Substitutions in a minibinder against ribosomal protein bS6

The target was small ribosomal subunit protein bS6 from Bacillota.

Target sequence: MKKYEVMMIVNASLDEAQVDALEKRLFASVTDNNGTIDKIDDWGVRDFAYEIDHMKKGHYIVVNLTANNEGIEEFQRLCRINNSVIRIMVVKTESEK

Starting binder sequence: GEFEFSWKNVPKSKKPEAFEYIDKFLEEYVGKTFAELQEKGMPYRVRPIYDPETNRLIIYIKDLETGEVRKRIEALPN

The two are predicted to dock like this:
């Protein structure tokens, strides 16, 4: 298991229930692979410094999670195919196993 | 090699804007987002360095196959 910090930018038009449903779907990829969601830091809707995909704002969520390779790869795949996830950055916070 | 990334001295409160600037620079220079480069394991090293004295982000991108280095400096919001 490795620790990751994930920064997600989600479409700003999703309401609270839609964000909650999205998070549950995305995080299941980690927890179904024996991982954990260690912390969720929801920064809310913020103006972008630059337009992204012709949008001026997005919903920022920072997640600390613990996952094996299978879990993090499935999480990234789900984010890639979901139209409500604008951008994602996955950073490993521990480099050793 | 493989895609390489690490934060250098970037405080948590500055990471949203830092990510936006990094992703924009990657799209302009490489034509791909951070996520695309990372998932495909493309041979780039991305190193953002925060300078607290000037409140600026210095972003280095190195093409690990050619050795070419690009640099961009962005002012971060207070």
């Amino acid at each position: 298991m490795k620790k990751y910090e994930v920064m997600m930018i989600v479409n700003a038009s999703l309401d609270e229930a839609q964000v909650d449903a999205l998070e549950k779907r995305l995080f299941a990829s980690v927890t179904d692979n024996n991982g954990t969601i260690d912390k969720i830091d929801d920064w809310g809707v913020r103006d972008f410094a630059y337009e992204i995909d012709h949008m001026k704002k997005g919903h920022y969520i920072v997640v600390n999670l613990t996952a094996n390779n299978e879990g993090i790869e499935e999480f990234q795949r789900l984010c890639r195919i979901n139209n409500s996830v604008i951008r994602i950055m996955v950073v490993k916070t521990e480099s050793e196993k | 090699g493989e895609f390489e990334f690490s934060w250098k001295n970037v405080p948590k409160s500055k990471k949203p804007e830092a990510f936006e600037y990094i992703d924009k620079f990657l799209e302009e220079y490489v034509g791909k987002t951070f996520a695309e480069l990372q998932e495909k394991g493309m041979p780039y090293r991305v190193r953002p360095i925060y300078d607290p004295e000037t409140n600026r982000l210095i972003i280095y991108i190195k093409d690990l196959e050619t050795g070419e280095v690009r640099k961009r400096i962005e002012a971060l919001p207070n």

All structures, and all verdicts on whether binding rose, fell or held steady, came from computation rather than measurement.

1. The substitution p.Ala35Ser was predicted to boost binding. In the binder's second helix, Ala35 had only grazed target Ile88, whereas serine formed a hydrogen bond to that residue's backbone. A small hydroxyl-bearing side chain probably suited this spot because it could reach a polar backbone group without adding much bulk. This variant became the template.

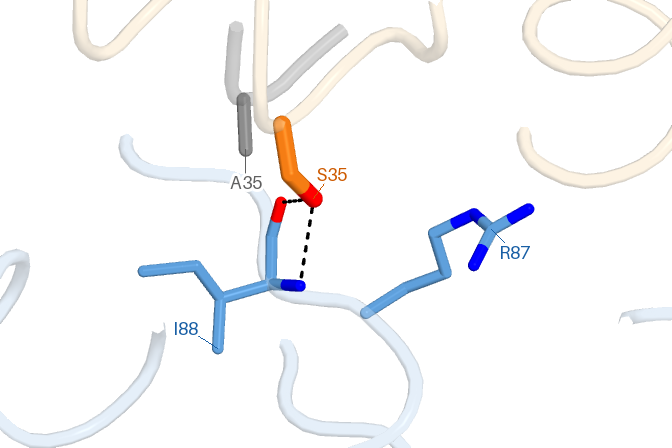
Close-up of p.Ala35Ser near target Arg87 and Ile88, with the old side chain gray, the new one orange and target residues blue. Only one of the repeated predictions is pictured each time, with dashes for its possible hydrogen bonds; only those that persist from model to model count as bonds in the text.

2. With p.Glu20Gln/p.Ser35Tyr, predicted binding was greatly reduced. Gln20, in the binder's first helix, preserved the glutamate's hydrogen bonds to target Tyr60 and the Ala49 backbone, and added contact with target Tyr50. Tyr35 lay against target Gln76 and Arg80 but gave up the bond to Ile88. Either that loss or the removal of charge at position 20 could have been responsible.

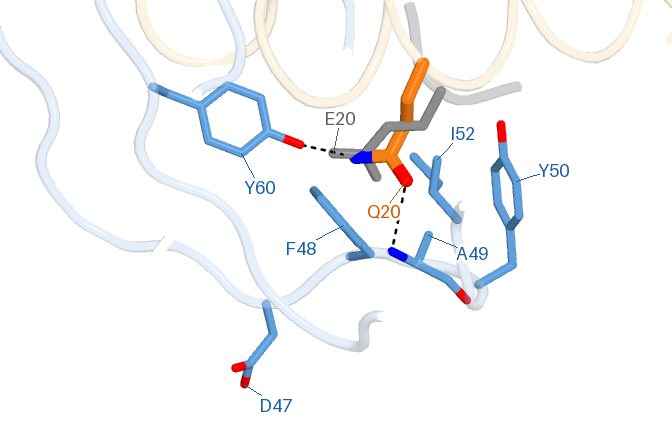
Position 20 in p.Glu20Gln, with target Phe48, Ala49, Tyr50 and Tyr60.

3. The pair p.Lys12Glu/p.Lys15Arg was computed to be highly unfavorable. In the first helix, Lys12 had formed a salt bridge with target Asp41 and rested against Trp43; glutamate lost the bridge and hardly reached the ring. Arg15 maintained the lysine's bridge to target Glu5. Charge reversal beside an acidic partner seemed the likelier cause, although the binder's Ser35 also lost its hydrogen bond.

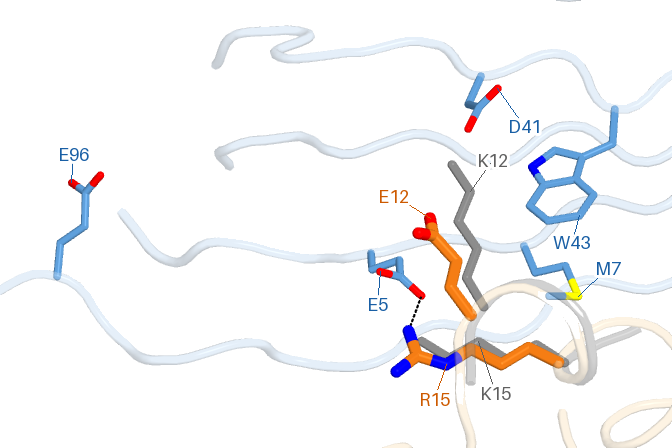
The p.Lys12Glu/p.Lys15Arg pair, with target Glu5, Asp41 and Trp43.

4. For p.Gln38Met/p.Glu74Val, the predicted effect was strongly negative. Gln38, in the second helix, had touched target Val90 and hydrogen-bonded to its backbone, while Glu74, in the fourth strand, had only brushed target Tyr50. The variant could not be placed reliably on the target, so its contacts were unknown. Methionine's lack of an amide for that bond offered one possible explanation.

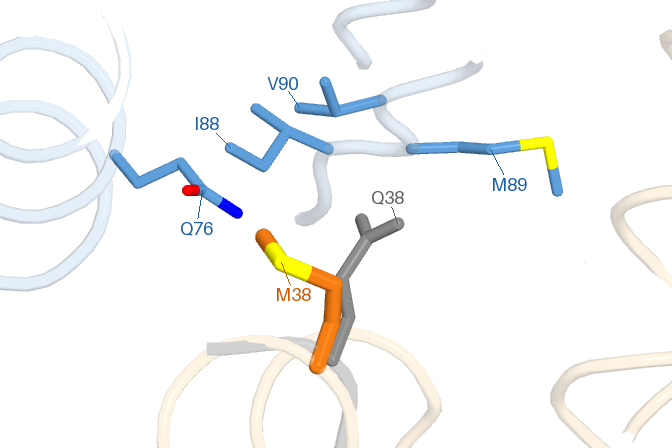
The p.Gln38Met side chain, laid onto the earlier design's pose, near target Gln76, Met89 and Val90.

5. On its own, p.Lys40Phe was predicted to diminish binding. Neither lysine nor phenylalanine at this second-helix position made lasting contact with the target, so the contacts did not explain the result. The Ser35 design remained the template.

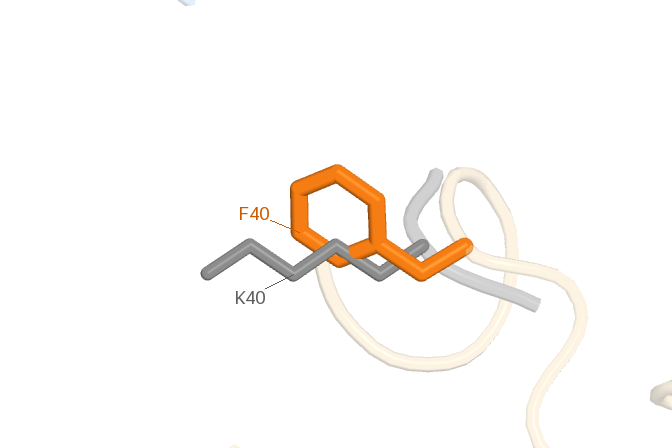
The p.Lys40Phe substitution, with no target residue close enough to be drawn.

6. The variant p.Phe19Trp/p.Glu20Gln ranked much worse than the template. Phe19, in the first helix, had nestled among target Met7, Ile9, Arg87 and Met89; tryptophan retained these neighbors and added Ile88. Gln20 again preserved the glutamate's hydrogen bonds, but the binder's Trp7, Tyr21 and Thr33 each lost a contact. The larger ring may have disturbed the fit, though the missing charge at position 20 was shared with variant 2 and could also have mattered.

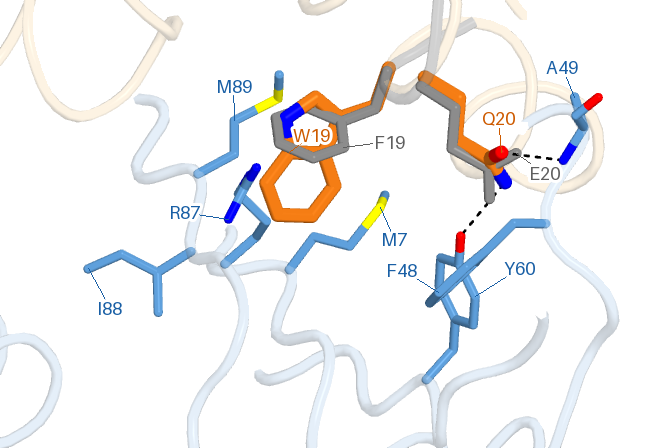
The p.Phe19Trp/p.Glu20Gln pair, with target Met7, Phe48, Tyr60, Arg87 and Met89.

7. Predicted binding fell sharply with p.Lys12Glu/p.Glu17Leu. Two first-helix salt bridges disappeared, from Lys12 to target Asp41 and from Glu17 to target Arg46. Glu12 instead sat near the like charge of target Glu5, and Leu17 scarcely met target Ala49. Together with variant 3, this suggested that an acid at position 12 suited the area poorly, although that substitution was never tested alone.

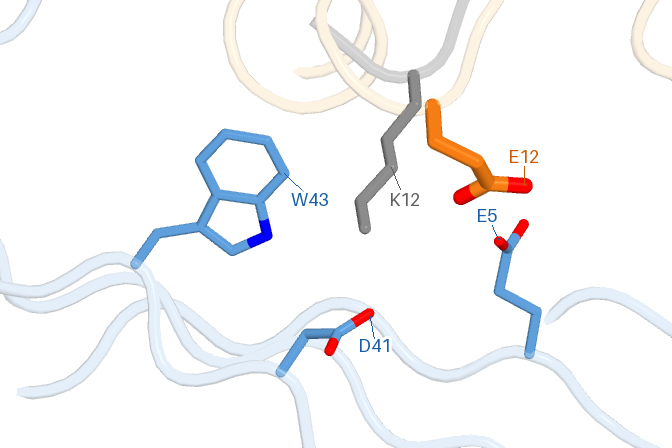
Position 12 in p.Lys12Glu, with target Glu5, Asp41 and Trp43.

8. The combination p.Phe34Ile/p.Glu74Ala was predicted to diminish binding substantially. Phe34, in the second helix, had leaned on target Met89, but neither Ile34 nor Ala74 held a persistent contact. The binder shifted on the target: its Phe5 left Met89 and Val91, and its Glu17 parted from Arg46. The aromatic ring may have helped seat the binder in a way that the shorter, branched isoleucine could not.

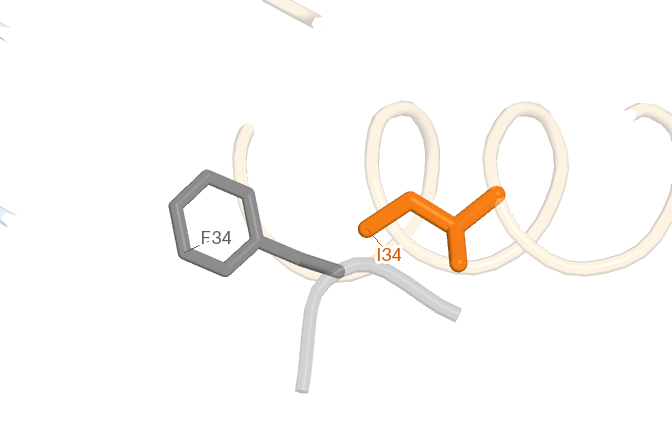
The p.Phe34Ile substitution, with the old binder laid onto the new pose and no target residue near enough to draw.

9. The predicted effect of p.Phe34Met/p.Glu39Leu was negative. Methionine still touched target Met89. Further along the second helix, Leu39 lay against target Gln76 and Arg80 but could not form the salt bridge that Glu39 had made with Arg80. These nonpolar contacts apparently did not make up for losing the ring, the bridge or both.

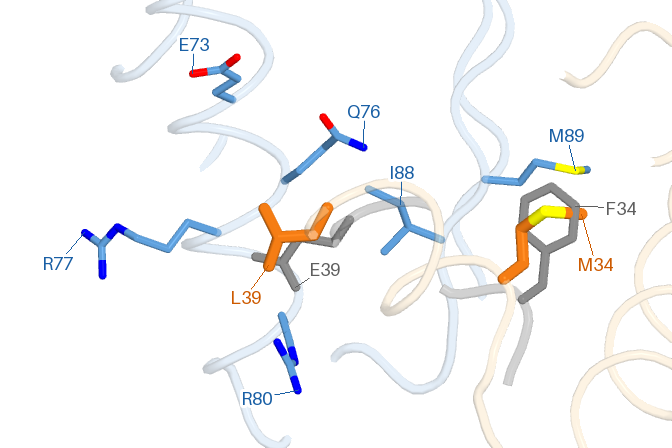
The p.Phe34Met/p.Glu39Leu pair, with target Gln76, Arg80 and Met89.

10. The variant p.Glu17Asp/p.Glu20Ala was computed to be very unfavorable. The shorter Asp17 only skimmed target Arg46 and Asp47, with no salt bridge. Ala20 made a backbone hydrogen bond to target Tyr50 but lost the glutamate's contact with Phe48 and its bonds to Ala49 and Tyr60. The binder's Glu27 also separated from target Arg87. Shortening both side chains plausibly loosened the first helix's polar attachments.

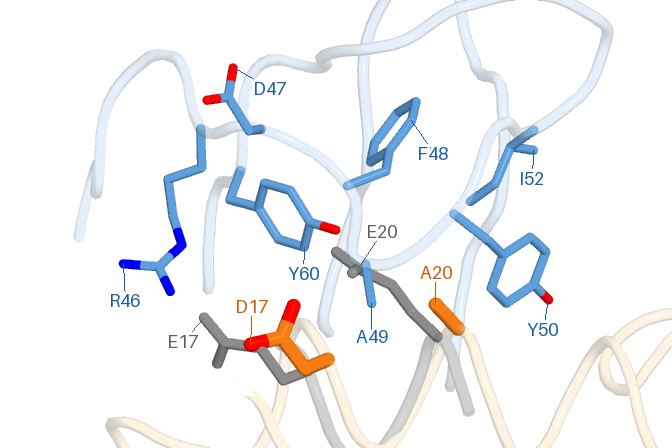
The p.Glu17Asp/p.Glu20Ala pair, with target Arg46, Phe48, Ala49 and Tyr60.

11. With p.Glu39Phe/p.Lys40Phe, predicted binding was improved. Phe39 exchanged the salt bridge to target Arg80 for packing against Gln76, Arg77 and Arg80 in a target helix, and Phe40 now reached Arg80 too. Aromatic faces can lie favorably along arginine side chains. Because Phe40 alone had ranked worse, the gain appeared to require Phe39, either by itself or in partnership with its neighbor. Both joined Ser35 in the template.

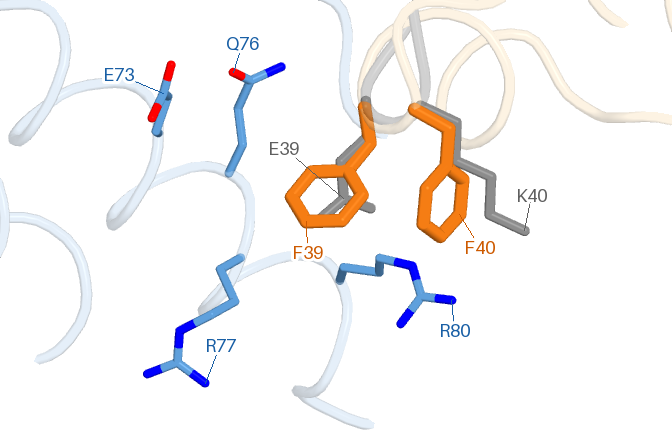
The p.Glu39Phe/p.Lys40Phe pair, with target Gln76, Arg77 and Arg80.

12. The single substitution p.Gln38Phe ranked far worse. The ring touched target Gln76 and Val90, but the hydrogen bond to the Val90 backbone was gone. Here the penalty could be assigned to one position, and it agreed with the methionine-containing variant 4: the glutamine's polar bond seemed to be worth more than added nonpolar surface.

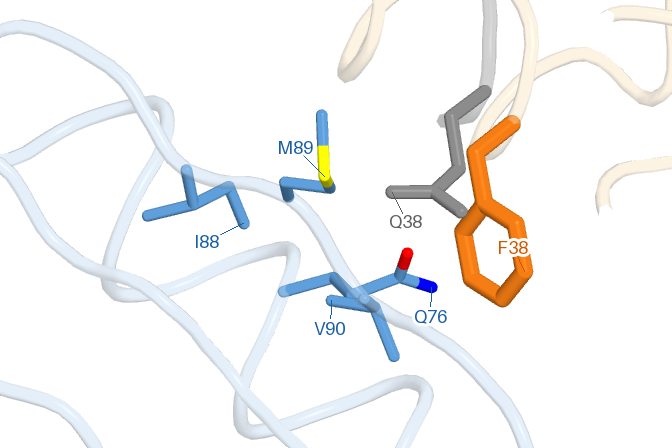
Position 38 in p.Gln38Phe, with target Gln76, Met89 and Val90.

13. For p.Lys24Ile/p.Phe34Glu, predicted binding was severely reduced. In the template, Lys24 of the first helix had lain along target Tyr50 and made a backbone hydrogen bond with it, while Phe34 had contacted target Met89. No dependable binding arrangement emerged for the variant. Placing a carboxylate at a hydrophobic contact was a plausible cause, but could not be separated from the change at position 24.

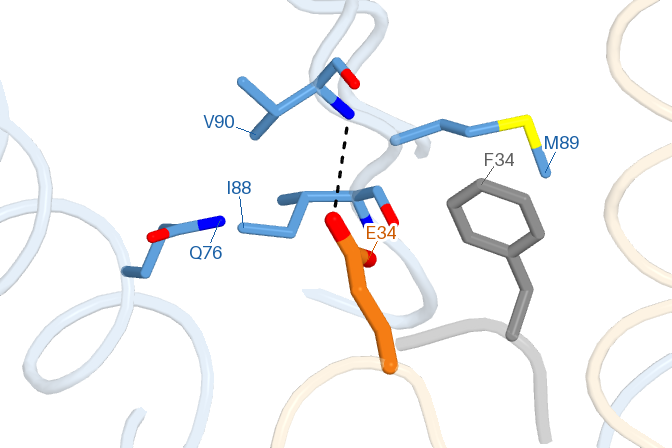
The p.Phe34Glu substitution, with target Ile88, Met89 and Val90.

14. The pair p.Glu17Asp/p.Ser35Glu had a large negative predicted effect. This time Asp17 kept the salt bridge to target Arg46. Glu35 touched target Ile88 and gained a bridge to Arg80, but lost the serine's hydrogen bond to the Ile88 backbone. As with tyrosine in variant 2, a larger residue at position 35 may have found new partners at the expense of a more useful one.

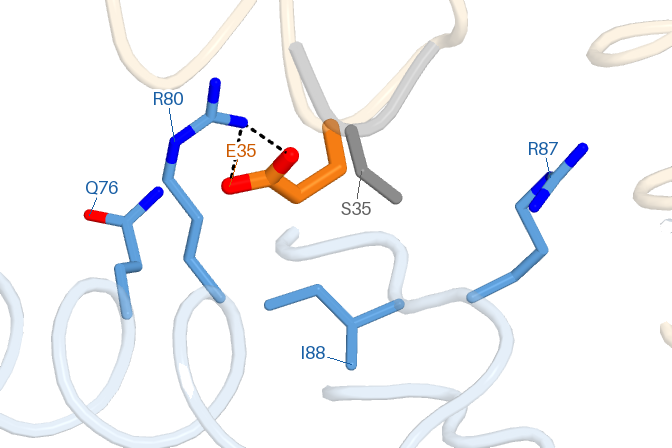
Position 35 in p.Ser35Glu, with target Arg80 and Ile88.

15. The variant p.Ser13Lys/p.Pro77Lys was computed to be favorable. Ser13, in the first helix, had made no stable contact, and lysine only brushed target Trp43 and Arg46. Position 77, in a loop near the binder's C-terminus, had no consistent partner before or after. The contacts did not account for the gain, which came even though the binder's Glu17 lost its bridge to target Arg46. Both lysines were carried into the template.

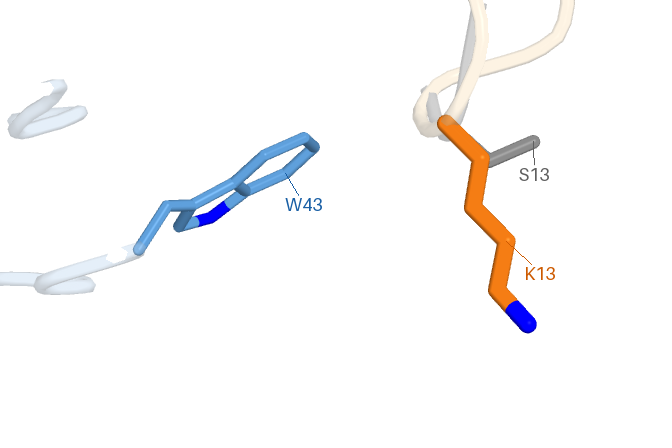
The p.Ser13Lys substitution beside target Trp43.

16. Introducing p.Glu17Ile/p.Phe34Ile was predicted to diminish binding markedly. Ile17 made fuller contact with target Ala49 than the glutamate had, and Ile34 still reached target Met89, while the binder's Asp23 lost its packing against target Arg87. Isoleucine at position 34 had also featured in variant 8, hinting that merely touching Met89 was no substitute for the ring, although Ile17 may have contributed.

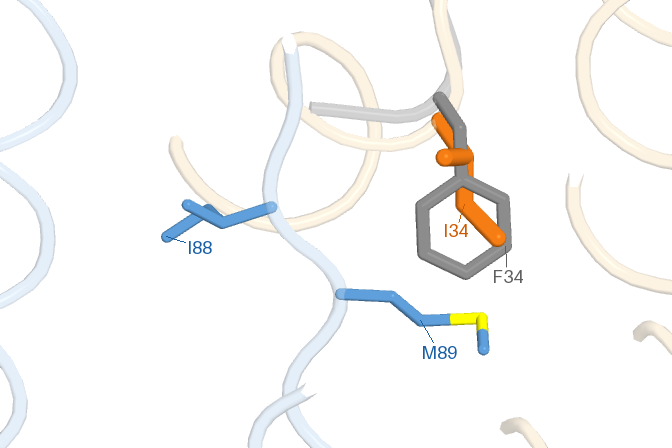
Position 34 in p.Phe34Ile, with target Ile88 and Met89.

17. With p.Phe19Tyr/p.Glu27Gln, the design ranked worse. Tyrosine kept the phenylalanine's contacts with target Met7, Ile9, Arg87 and Met89. Gln27, in the first helix, lost the glutamate's salt bridge to target Arg87 and remained only at the edge of contact. Neutralizing that charge was the more visible cost, but a hydroxyl in a largely nonpolar site could also have been unwelcome.

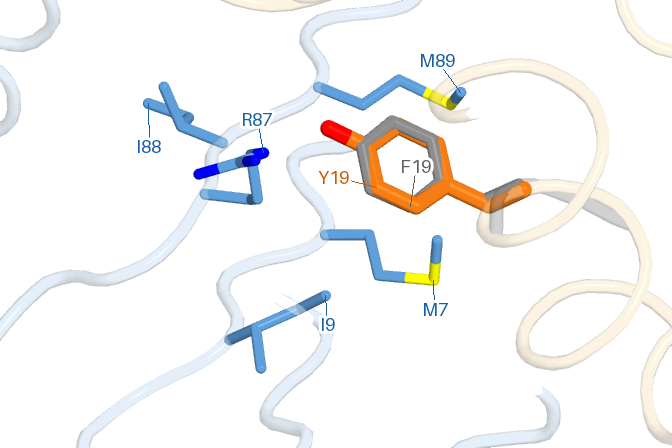
Position 19 in p.Phe19Tyr, with target Met7, Ile9, Arg87 and Met89.

18. The combination p.Trp7Met/p.Phe34Leu was computed to be strongly unfavorable. Met7, in a binder loop, retained the tryptophan's contacts with target Met89 and Val91, and Leu34 still met target Met89. The binder's Tyr21 and Asp23 lost packing against target Tyr50 and Arg87, respectively. Two aliphatic side chains probably covered the hydrophobic patch less fully than the two aromatic ones had.

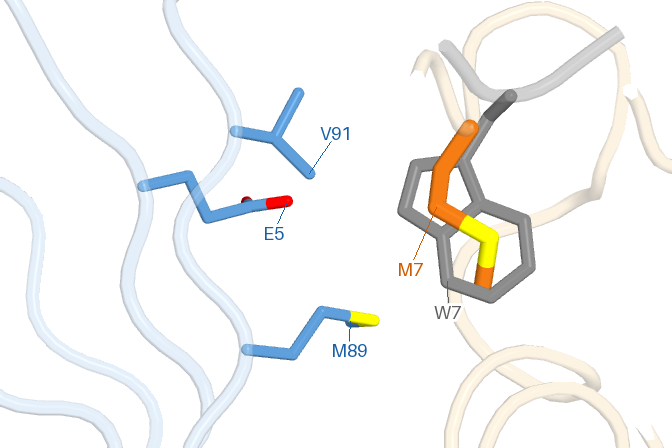
The p.Trp7Met substitution, with target Glu5, Met89 and Val91.

The best design overall was variant 15, carrying p.Ser13Lys/p.Ala35Ser/p.Glu39Phe/p.Lys40Phe/p.Pro77Lys. It ranked far better than the starting binder, and its interface was predicted with confidence.

Final binder sequence: GEFEFSWKNVPKKKKPEAFEYIDKFLEEYVGKTFSELQFFGMPYRVRPIYDPETNRLIIYIKDLETGEVRKRIEALKN

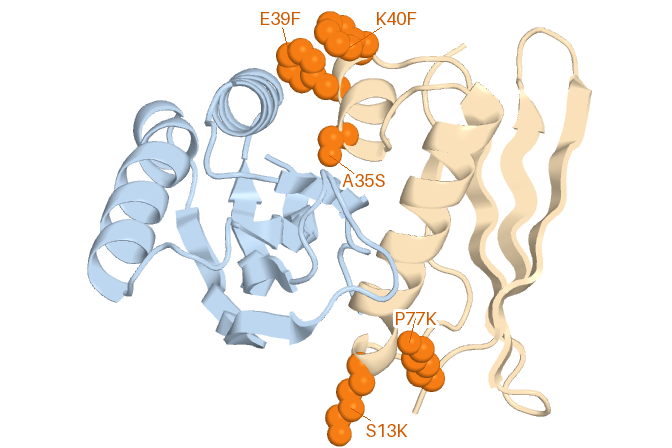
The final complex, with the target pale blue, the binder pale orange and side chains that differ from the start shown as orange spheres.

The predictions favored an aromatic center, with binder Phe5, Trp7, Phe19 and Phe34 covering the target's strand residues Met7, Ile9, Met89 and Val91. Every variant that replaced Trp7, Phe19 or Phe34 ranked worse, although each carried a second substitution. Beside this center, they favored polar side chains able to bond to the target's backbone: a small serine at 35 for Ile88 and a glutamine at 38 for Val90. These two had the most direct support, from single substitutions. Phenylalanines at 39 and 40 together suited the target helix around Arg80.

Along the binder's first helix, the favored design offered complementary charges: Lys12 for target Asp41, Lys15 for Glu5, and Asp23 and Glu27 for Arg87. Binder Glu20 supplied hydrogen bonds to target Ala49 and Tyr60. The bridge from binder Glu17 to target Arg46 appeared dispensable, though no variant replacing Glu17 ranked better, and the benefit of the lysine pair at 13 and 77 remained unexplained. Overall, the predictions argued for avoiding an acid at binder position 12, loss of the glutamate at 20, nonaromatic residues at 34, larger residues at 35, nonpolar residues at 38, and Phe40 without Phe39.